The starting design was a minibinder of 94 residues, modelled against the recombinase RecB from Thermocladium.

Target sequence: MKCDIVVVVNNVSSVTRLLDFVKMIYGFGVRNLVLTRVYGAAAQQGIGEAFKVALKYSSSLLVLPDVSDAINLLVPDKIIVLKRRGEASTDLMSAVEGAGKIMIIVDGSDQETRAPNSIAAYSTQFNVGGLAMLAIGLDKLMQCLNNS

Starting design: DEEEEEEEIRKIDGFYVRIIYTKDKGGGFDLLRITIPPNEDSDEDEYLIFRIYLGKSNMPKKDDGEVDFDEIFKMFYKLIRARIERYKEEEENQ

The predicted pose of the binder on its target:
Amino acid sequence: MKCDIVVVVNNVSSVTRLLDFVKMIYGFGVRNLVLTRVYGAAAQQGIGEAFKVALKYSSSLLVLPDVSDAINLLVPDKIIVLKRRGEASTDLMSAVEGAGKIMIIVDGSDQETRAPNSIAAYSTQFNVGGLAMLAIGLDKLMQCLNNS
Amino acid sequence: DEEEEEEEIRKIDGFYVRIIYTKDKGGGFDLLRITIPPNEDSDEDEYLIFRIYLGKSNMPKKDDGEVDFDEIFKMFYKLIRARIERYKEEEENQ
Repeated sequence: MKCDIVVVVNNVSSVTRLLDFVKMIYGFGVRNLVLTRVYGAAAQQGIGEAFKVALKYSSSLLVLPDVSDAINLLVPDKIIVLKRRGEASTDLMSAVEGAGKIMIIVDGSDQETRAPNSIAAYSTQFNVGGLAMLAIGLDKLMQCLNNS
Repeated sequence: DEEEEEEEIRKIDGFYVRIIYTKDKGGGFDLLRITIPPNEDSDEDEYLIFRIYLGKSNMPKKDDGEVDFDEIFKMFYKLIRARIERYKEEEENQ
């Protein structure tokens, strides 16, 4: 089964953290990335660098103000907010089952991100922060897609 | 051309919505600014609804290579309307 994945990273204020997300996401082979609520140094200095990375990976990058803007623009079939195990209703692989276009939202500052009509899912039992949770989730997702 | 800025204004839900396209400043992306000016002819914008950074391959183009504002307004229409509705609701609740 083939899934169409877009990742949204919400709430990033540090250039280093922004670029860590961008490089990791494209490194796993995700081609569609949205950054929302980009603030501070990330907004002033990080966006241009993120586009240089996107160009290097021949991949899509959008920068939008808020998560709702990403949803209204891209109209995904499923909206998944990646959360800690205790805050989630299901595991990530169950959440994506049978979906066509999947939007995976992670908070870039380990804060709460809300999205309408979303499923809260976990990628790991451990509390390891958003960057690691997303990396673990993408590793599982991309291995599954590659085996089909 | 080394740089270009193009714009188009349309009326959506009773608001004038201006989309300003800025082509290629050497950064690998193009910029769209979506704004609500106070009237159709104003050079000044009262609000910047949002700034969108796009890779060049994501920018709608006509067959001759010019930017396709019809497609841009279609592409972002739902997003623009959602932002206008939020603004209206905030004004009504004050």

All structures and effects described here came from prediction rather than measurement, and real binding may differ.

The binder lay against a target strand and the helices flanking it. Along that strand, binder Ile52 rested on target Leu64 and binder Leu54 on Leu62, while the binder's Tyr53 reached Val63 and the helical residues Ile47 and Phe51. From the binder's loops, Phe29 covered target Gly48 and Phe51, Phe50 met Pro65, and Asn58 hydrogen-bonded to Ser60.

The binder's helix faced the other flank. Its Phe76, Lys78 and Leu79 lay against target Leu73, Asn72 and Asp69, respectively. Its Arg83 formed a salt bridge with Asp69, and its Arg86 a hydrogen bond with Ser68. Each candidate was compared with the reference, meaning the best design up to that point.

The candidate carrying p.Gly28Asp was predicted to associate with the target far less readily than the reference. Gly28, in a binder loop, had only grazed target Phe51, and with aspartate the model could not place the binder reliably. Glycine allows unusual backbone angles and takes little room, so a charged side chain may have strained the loop or crowded the aromatic ring.

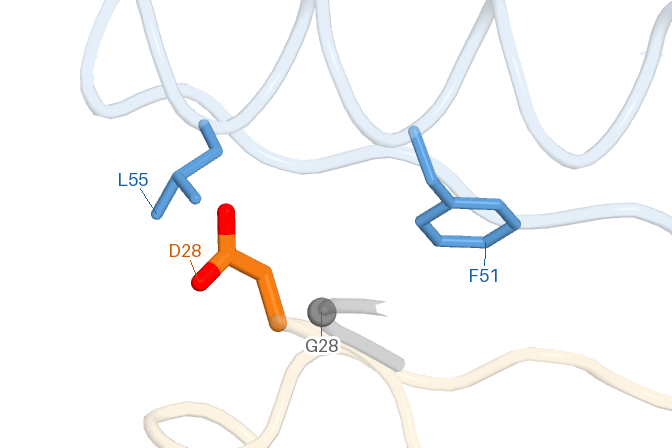
The p.Gly28Asp variant laid onto the earlier pose near target Phe51 and Leu55, with the old side chain gray, the new one orange and target residues blue. Dashes in these pictures mark polar contacts in a single prediction; the text goes by what most predictions agree on, which may be fewer bonds.

Consider p.Arg10Tyr, which greatly worsened predicted binding. Arg10, on the binder's first strand, had no stable contact with the target, yet the candidate had no dependable pose. The contacts did not explain this, though an effect on the binder's own fold was possible.

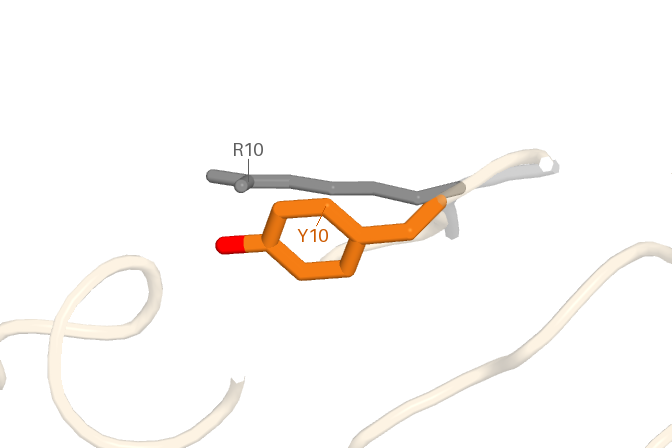
The p.Arg10Tyr variant laid onto the earlier pose, with no target residue close enough to draw.

For p.Phe29Asn, modelled binding was weaker than that of the reference. The phenylalanine in this binder loop had covered target Gly48 and Phe51, whereas asparagine kept only Phe51. A small polar amide was probably a poor cover for this nonpolar patch.

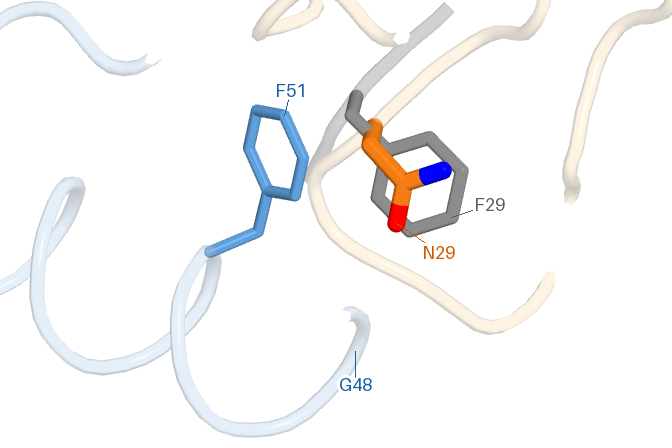
The p.Phe29Asn replacement beside target Gly48 and Phe51.

The complex bearing p.Arg83Trp was expected to be much looser than the reference complex. Arginine had reached from the binder's helix to pair with target Asp69, and tryptophan left the docking uncertain. A bulky, neutral ring cannot form a salt bridge, and it may also have fitted badly beside the carboxylate.

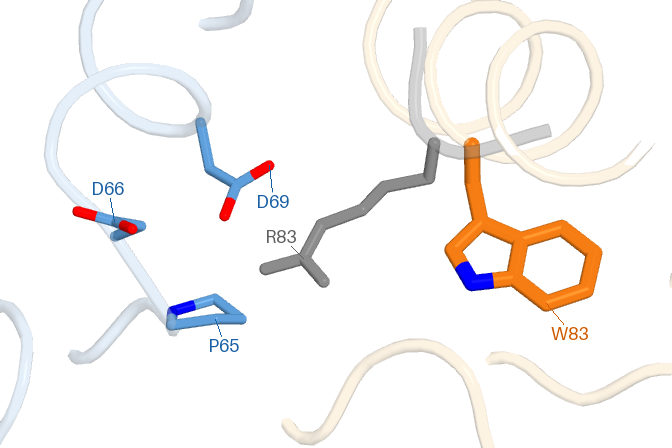
The p.Arg83Trp replacement with target Pro65, Asp66 and Asp69.

In the prediction, p.Phe76Gln seemed to hurt binding badly. Phe76, also on the binder's helix, had rested against target Leu73, and no reliable arrangement emerged with glutamine. Putting a polar group in place of the ring probably removed an important hydrophobic support.

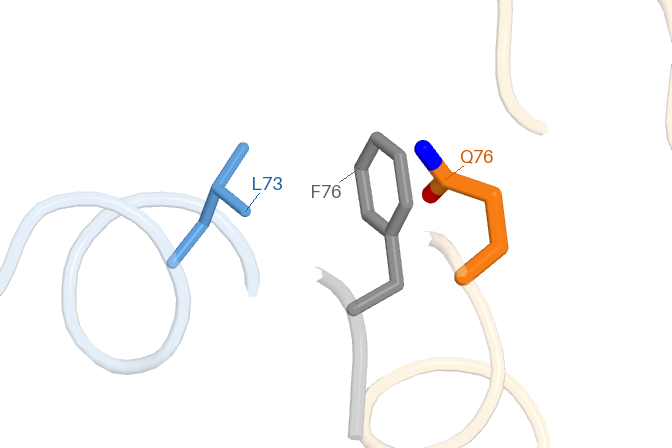
The p.Phe76Gln replacement next to target Leu73.

When p.Ala82Ile was introduced, computed binding held about steady. Alanine on the binder's helix had hardly reached target Asn72. Isoleucine settled against it, and binder Leu79 gained contact with Asn72 and Leu73. The extra packing brought no clear benefit, perhaps because a hydrocarbon gains little from a polar partner, and the replacement was not kept.

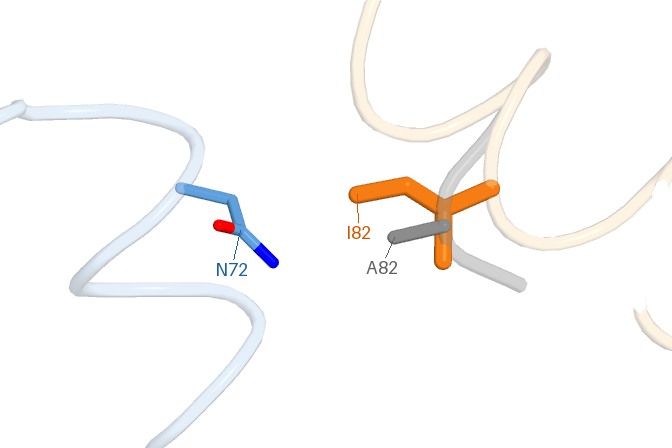
The p.Ala82Ile replacement next to target Asn72.

The p.Arg18Lys candidate was predicted to associate less readily than the reference. Arg18, on the binder's second strand, made no lasting contact with the target, and lysine preserved its charge, but the pose became uncertain. Nothing at the interface accounted for the loss.

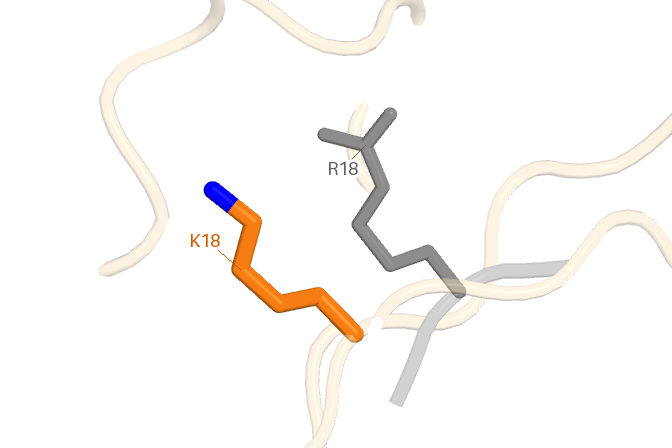
The p.Arg18Lys replacement, with no target residue within drawing range.

Consider p.Gly55Asn, which improved predicted binding. Glycine in this binder loop had only brushed target Phe51 and Leu61. Asparagine lay against Phe51 and hydrogen-bonded to the backbone of Leu61, although binder Leu54 lost its packing on Leu62. An amide suits the edge of a strand, where backbone groups can lack partners, and the new contacts apparently outweighed the loss. This candidate became the reference.

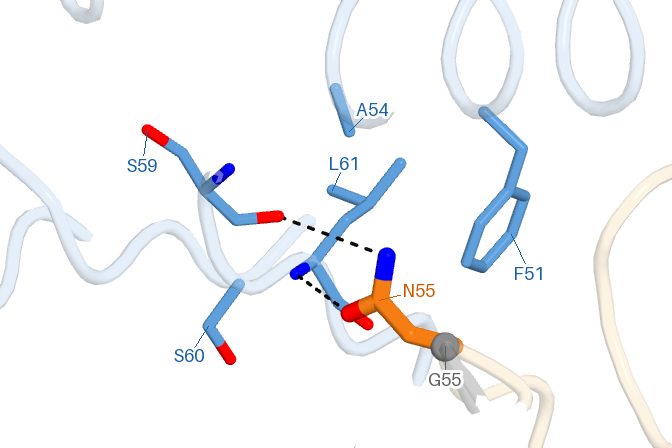
The p.Gly55Asn replacement among target Phe51, Ala54, Ser59, Ser60 and Leu61.

For p.Phe29His, modelled binding was on par with that of the reference. By now the binder's Phe29 rested only on target Phe51, and histidine did the same. Its flat ring, though more polar, may have preserved enough of the surface that asparagine lacked. Phenylalanine stayed.

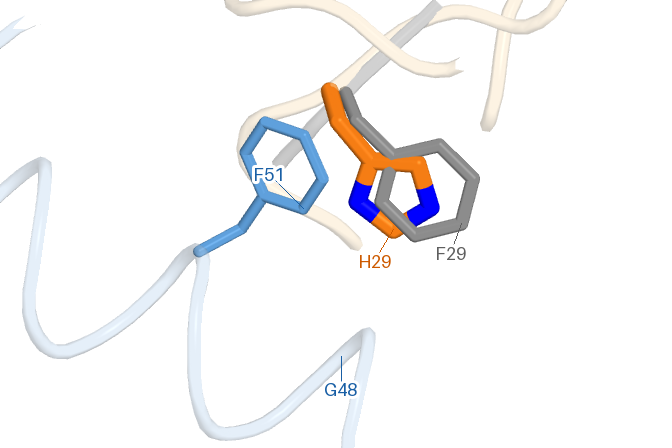
The p.Phe29His replacement beside target Gly48 and Phe51.

The complex bearing p.Phe76Trp was computed to be looser than the reference complex. Tryptophan kept the contact from the binder's helix to target Leu73 and added Leu64, so more contact did not mean a better design. Together with the glutamine result, this suggested a site that needed a nonpolar side chain but had limited room.

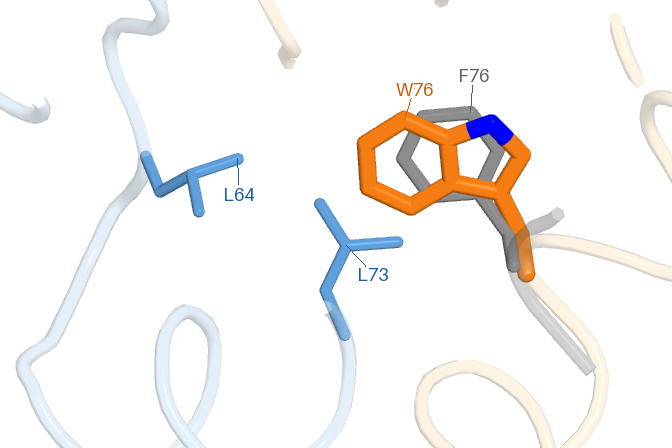
The p.Phe76Trp replacement with target Leu64 and Leu73.

In the model, p.Leu54Tyr seemed to hurt binding. Leu54, on the binder's fifth strand, had been only lightly touching target Phe51, Leu61 and Leu62, and tyrosine pressed against Leu62. Regaining that contact did not explain the decline, though the larger ring or its hydroxyl may have been awkward to accommodate.

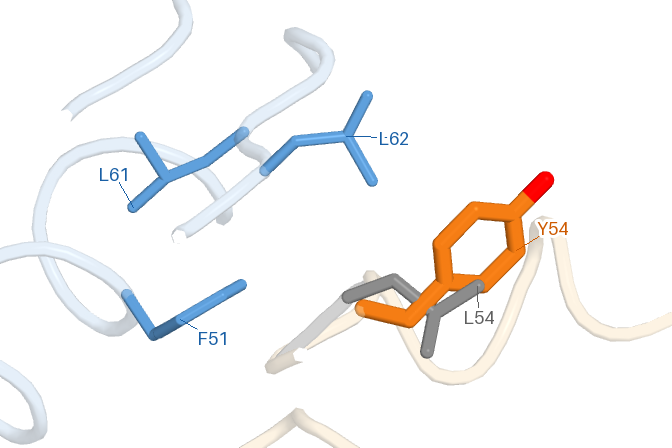
The p.Leu54Tyr replacement near target Phe51, Leu61 and Leu62.

When p.Arg83Asn was introduced, predicted binding declined. The salt bridge from the binder's helix to target Asp69 gave way to a faint contact. Asparagine is short and neutral, and since tryptophan had also fared poorly, arginine's combination of reach and positive charge was probably what mattered.

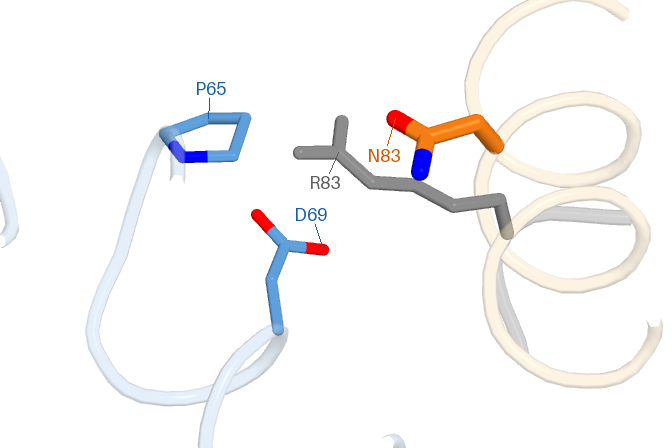
The p.Arg83Asn replacement near target Pro65 and Asp69.

The p.Phe29Met candidate was expected to associate about as readily as the reference. Methionine in the binder loop kept the contact with target Phe51 and also reached Gly48. An aromatic ring therefore seemed unnecessary here, provided the side chain offered enough packing surface. The reference was unchanged.

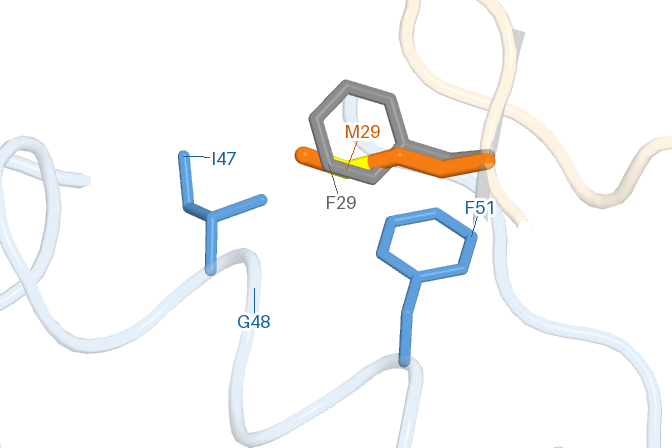
The p.Phe29Met replacement with target Ile47, Gly48 and Phe51.

Consider p.Asn55Leu, which sharply worsened modelled binding. The binder's asparagine had lain against target Phe51 while bonding to the Leu61 backbone, and with leucine the binder found no convincing position. Leucine is similar in size, but its side chain cannot hydrogen-bond. It did poorly where even glycine had been tolerated, perhaps because it covered a polar backbone group without satisfying it.

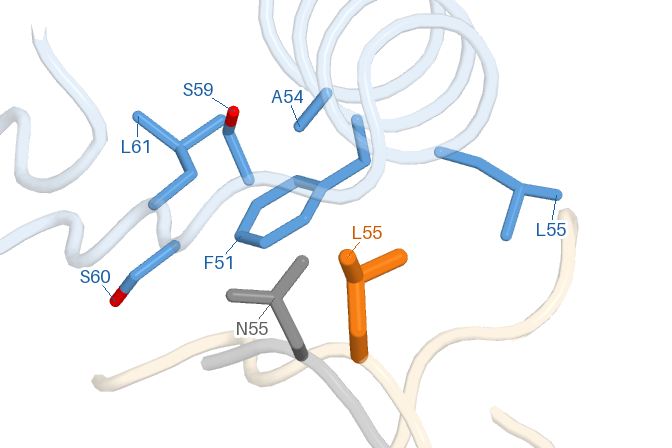
The p.Asn55Leu variant laid onto the earlier pose, among target Phe51, Ala54, Leu55, Ser59, Ser60 and Leu61.

For p.Asn58Val, predicted binding was weaker than that of the reference. Asparagine in this binder loop had hydrogen-bonded to target Ser60, which valine scarcely touched. The loss of that polar link was the likely cause, since valine offered little packing in return.

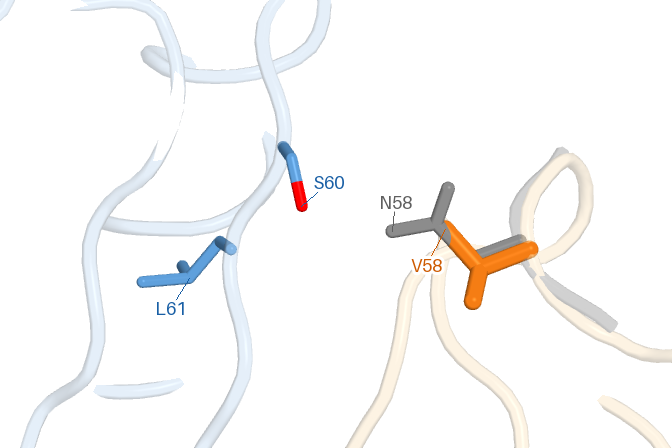
The p.Asn58Val replacement near target Ser60 and Leu61.

The complex bearing p.Arg51Pro was predicted to be tighter than the reference complex. Binder Arg51, in the loop just before the fifth strand, had skimmed target Val63, Leu64 and Pro65, and proline skimmed only Val63. Direct contacts thus did not explain the gain. Proline restricts the backbone and may have held the neighbouring strand in a suitable shape. This replacement was carried forward.

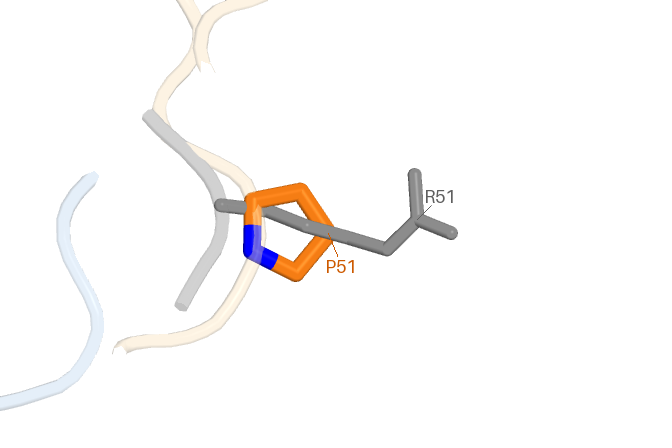
The p.Arg51Pro replacement, with no target residue near enough to be shown.

The best design overall was p.Arg51Pro + p.Gly55Asn, with far better predicted binding than the start and a confidently modelled interface.

Final design: DEEEEEEEIRKIDGFYVRIIYTKDKGGGFDLLRITIPPNEDSDEDEYLIFPIYLNKSNMPKKDDGEVDFDEIFKMFYKLIRARIERYKEEEENQ

In this complex, binder Tyr53 kept its side-chain packing and also formed a backbone-to-backbone hydrogen bond with target Val63. The binder's Ile49 now met Pro65, its Met75 joined Phe76 on Leu73, and its Asn55 also rested against Ser60. The starting contacts of binder Phe50, Leu54 and Arg86 were no longer evident.

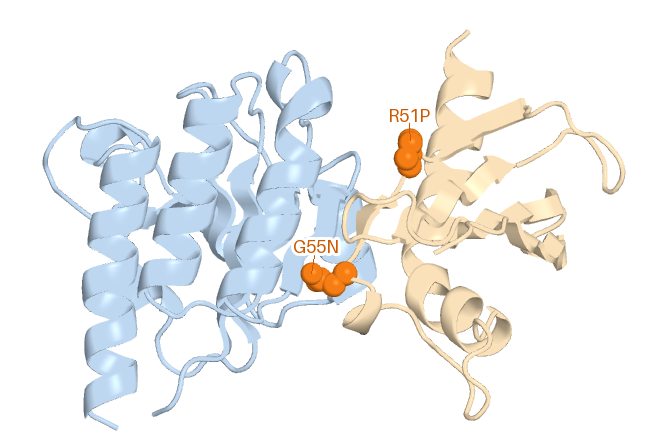
The whole final complex, with the target pale blue, the binder pale orange and the side chains that differ from the start as orange spheres.

Taken together, the predictions favored a binder that followed the target's strand with both packing and hydrogen bonds. That meant asparagine at binder position 55 for the Leu61 backbone and at 58 for Ser60, with proline at 51. Binder Ile52 and Tyr53 packed on the target in both the starting and final designs, although neither was varied. On one flank, target Phe51 accepted phenylalanine, histidine or methionine at binder position 29. On the other, Leu73 was best served by phenylalanine at 76, and Asp69 by the long, positive arginine at 83.

The predictions disfavored aliphatic replacements for the two asparagines, neutral residues at binder position 83, and small or flexible amides at 29 and 76. They also went against larger side chains at 54 and 76, aspartate in place of Gly28, and the replacements tried at Arg10 and Arg18, despite their lack of steady target contact. Added contact alone was a poor guide, and the modelled target responded better when each side chain matched the size and polarity of the surface it faced.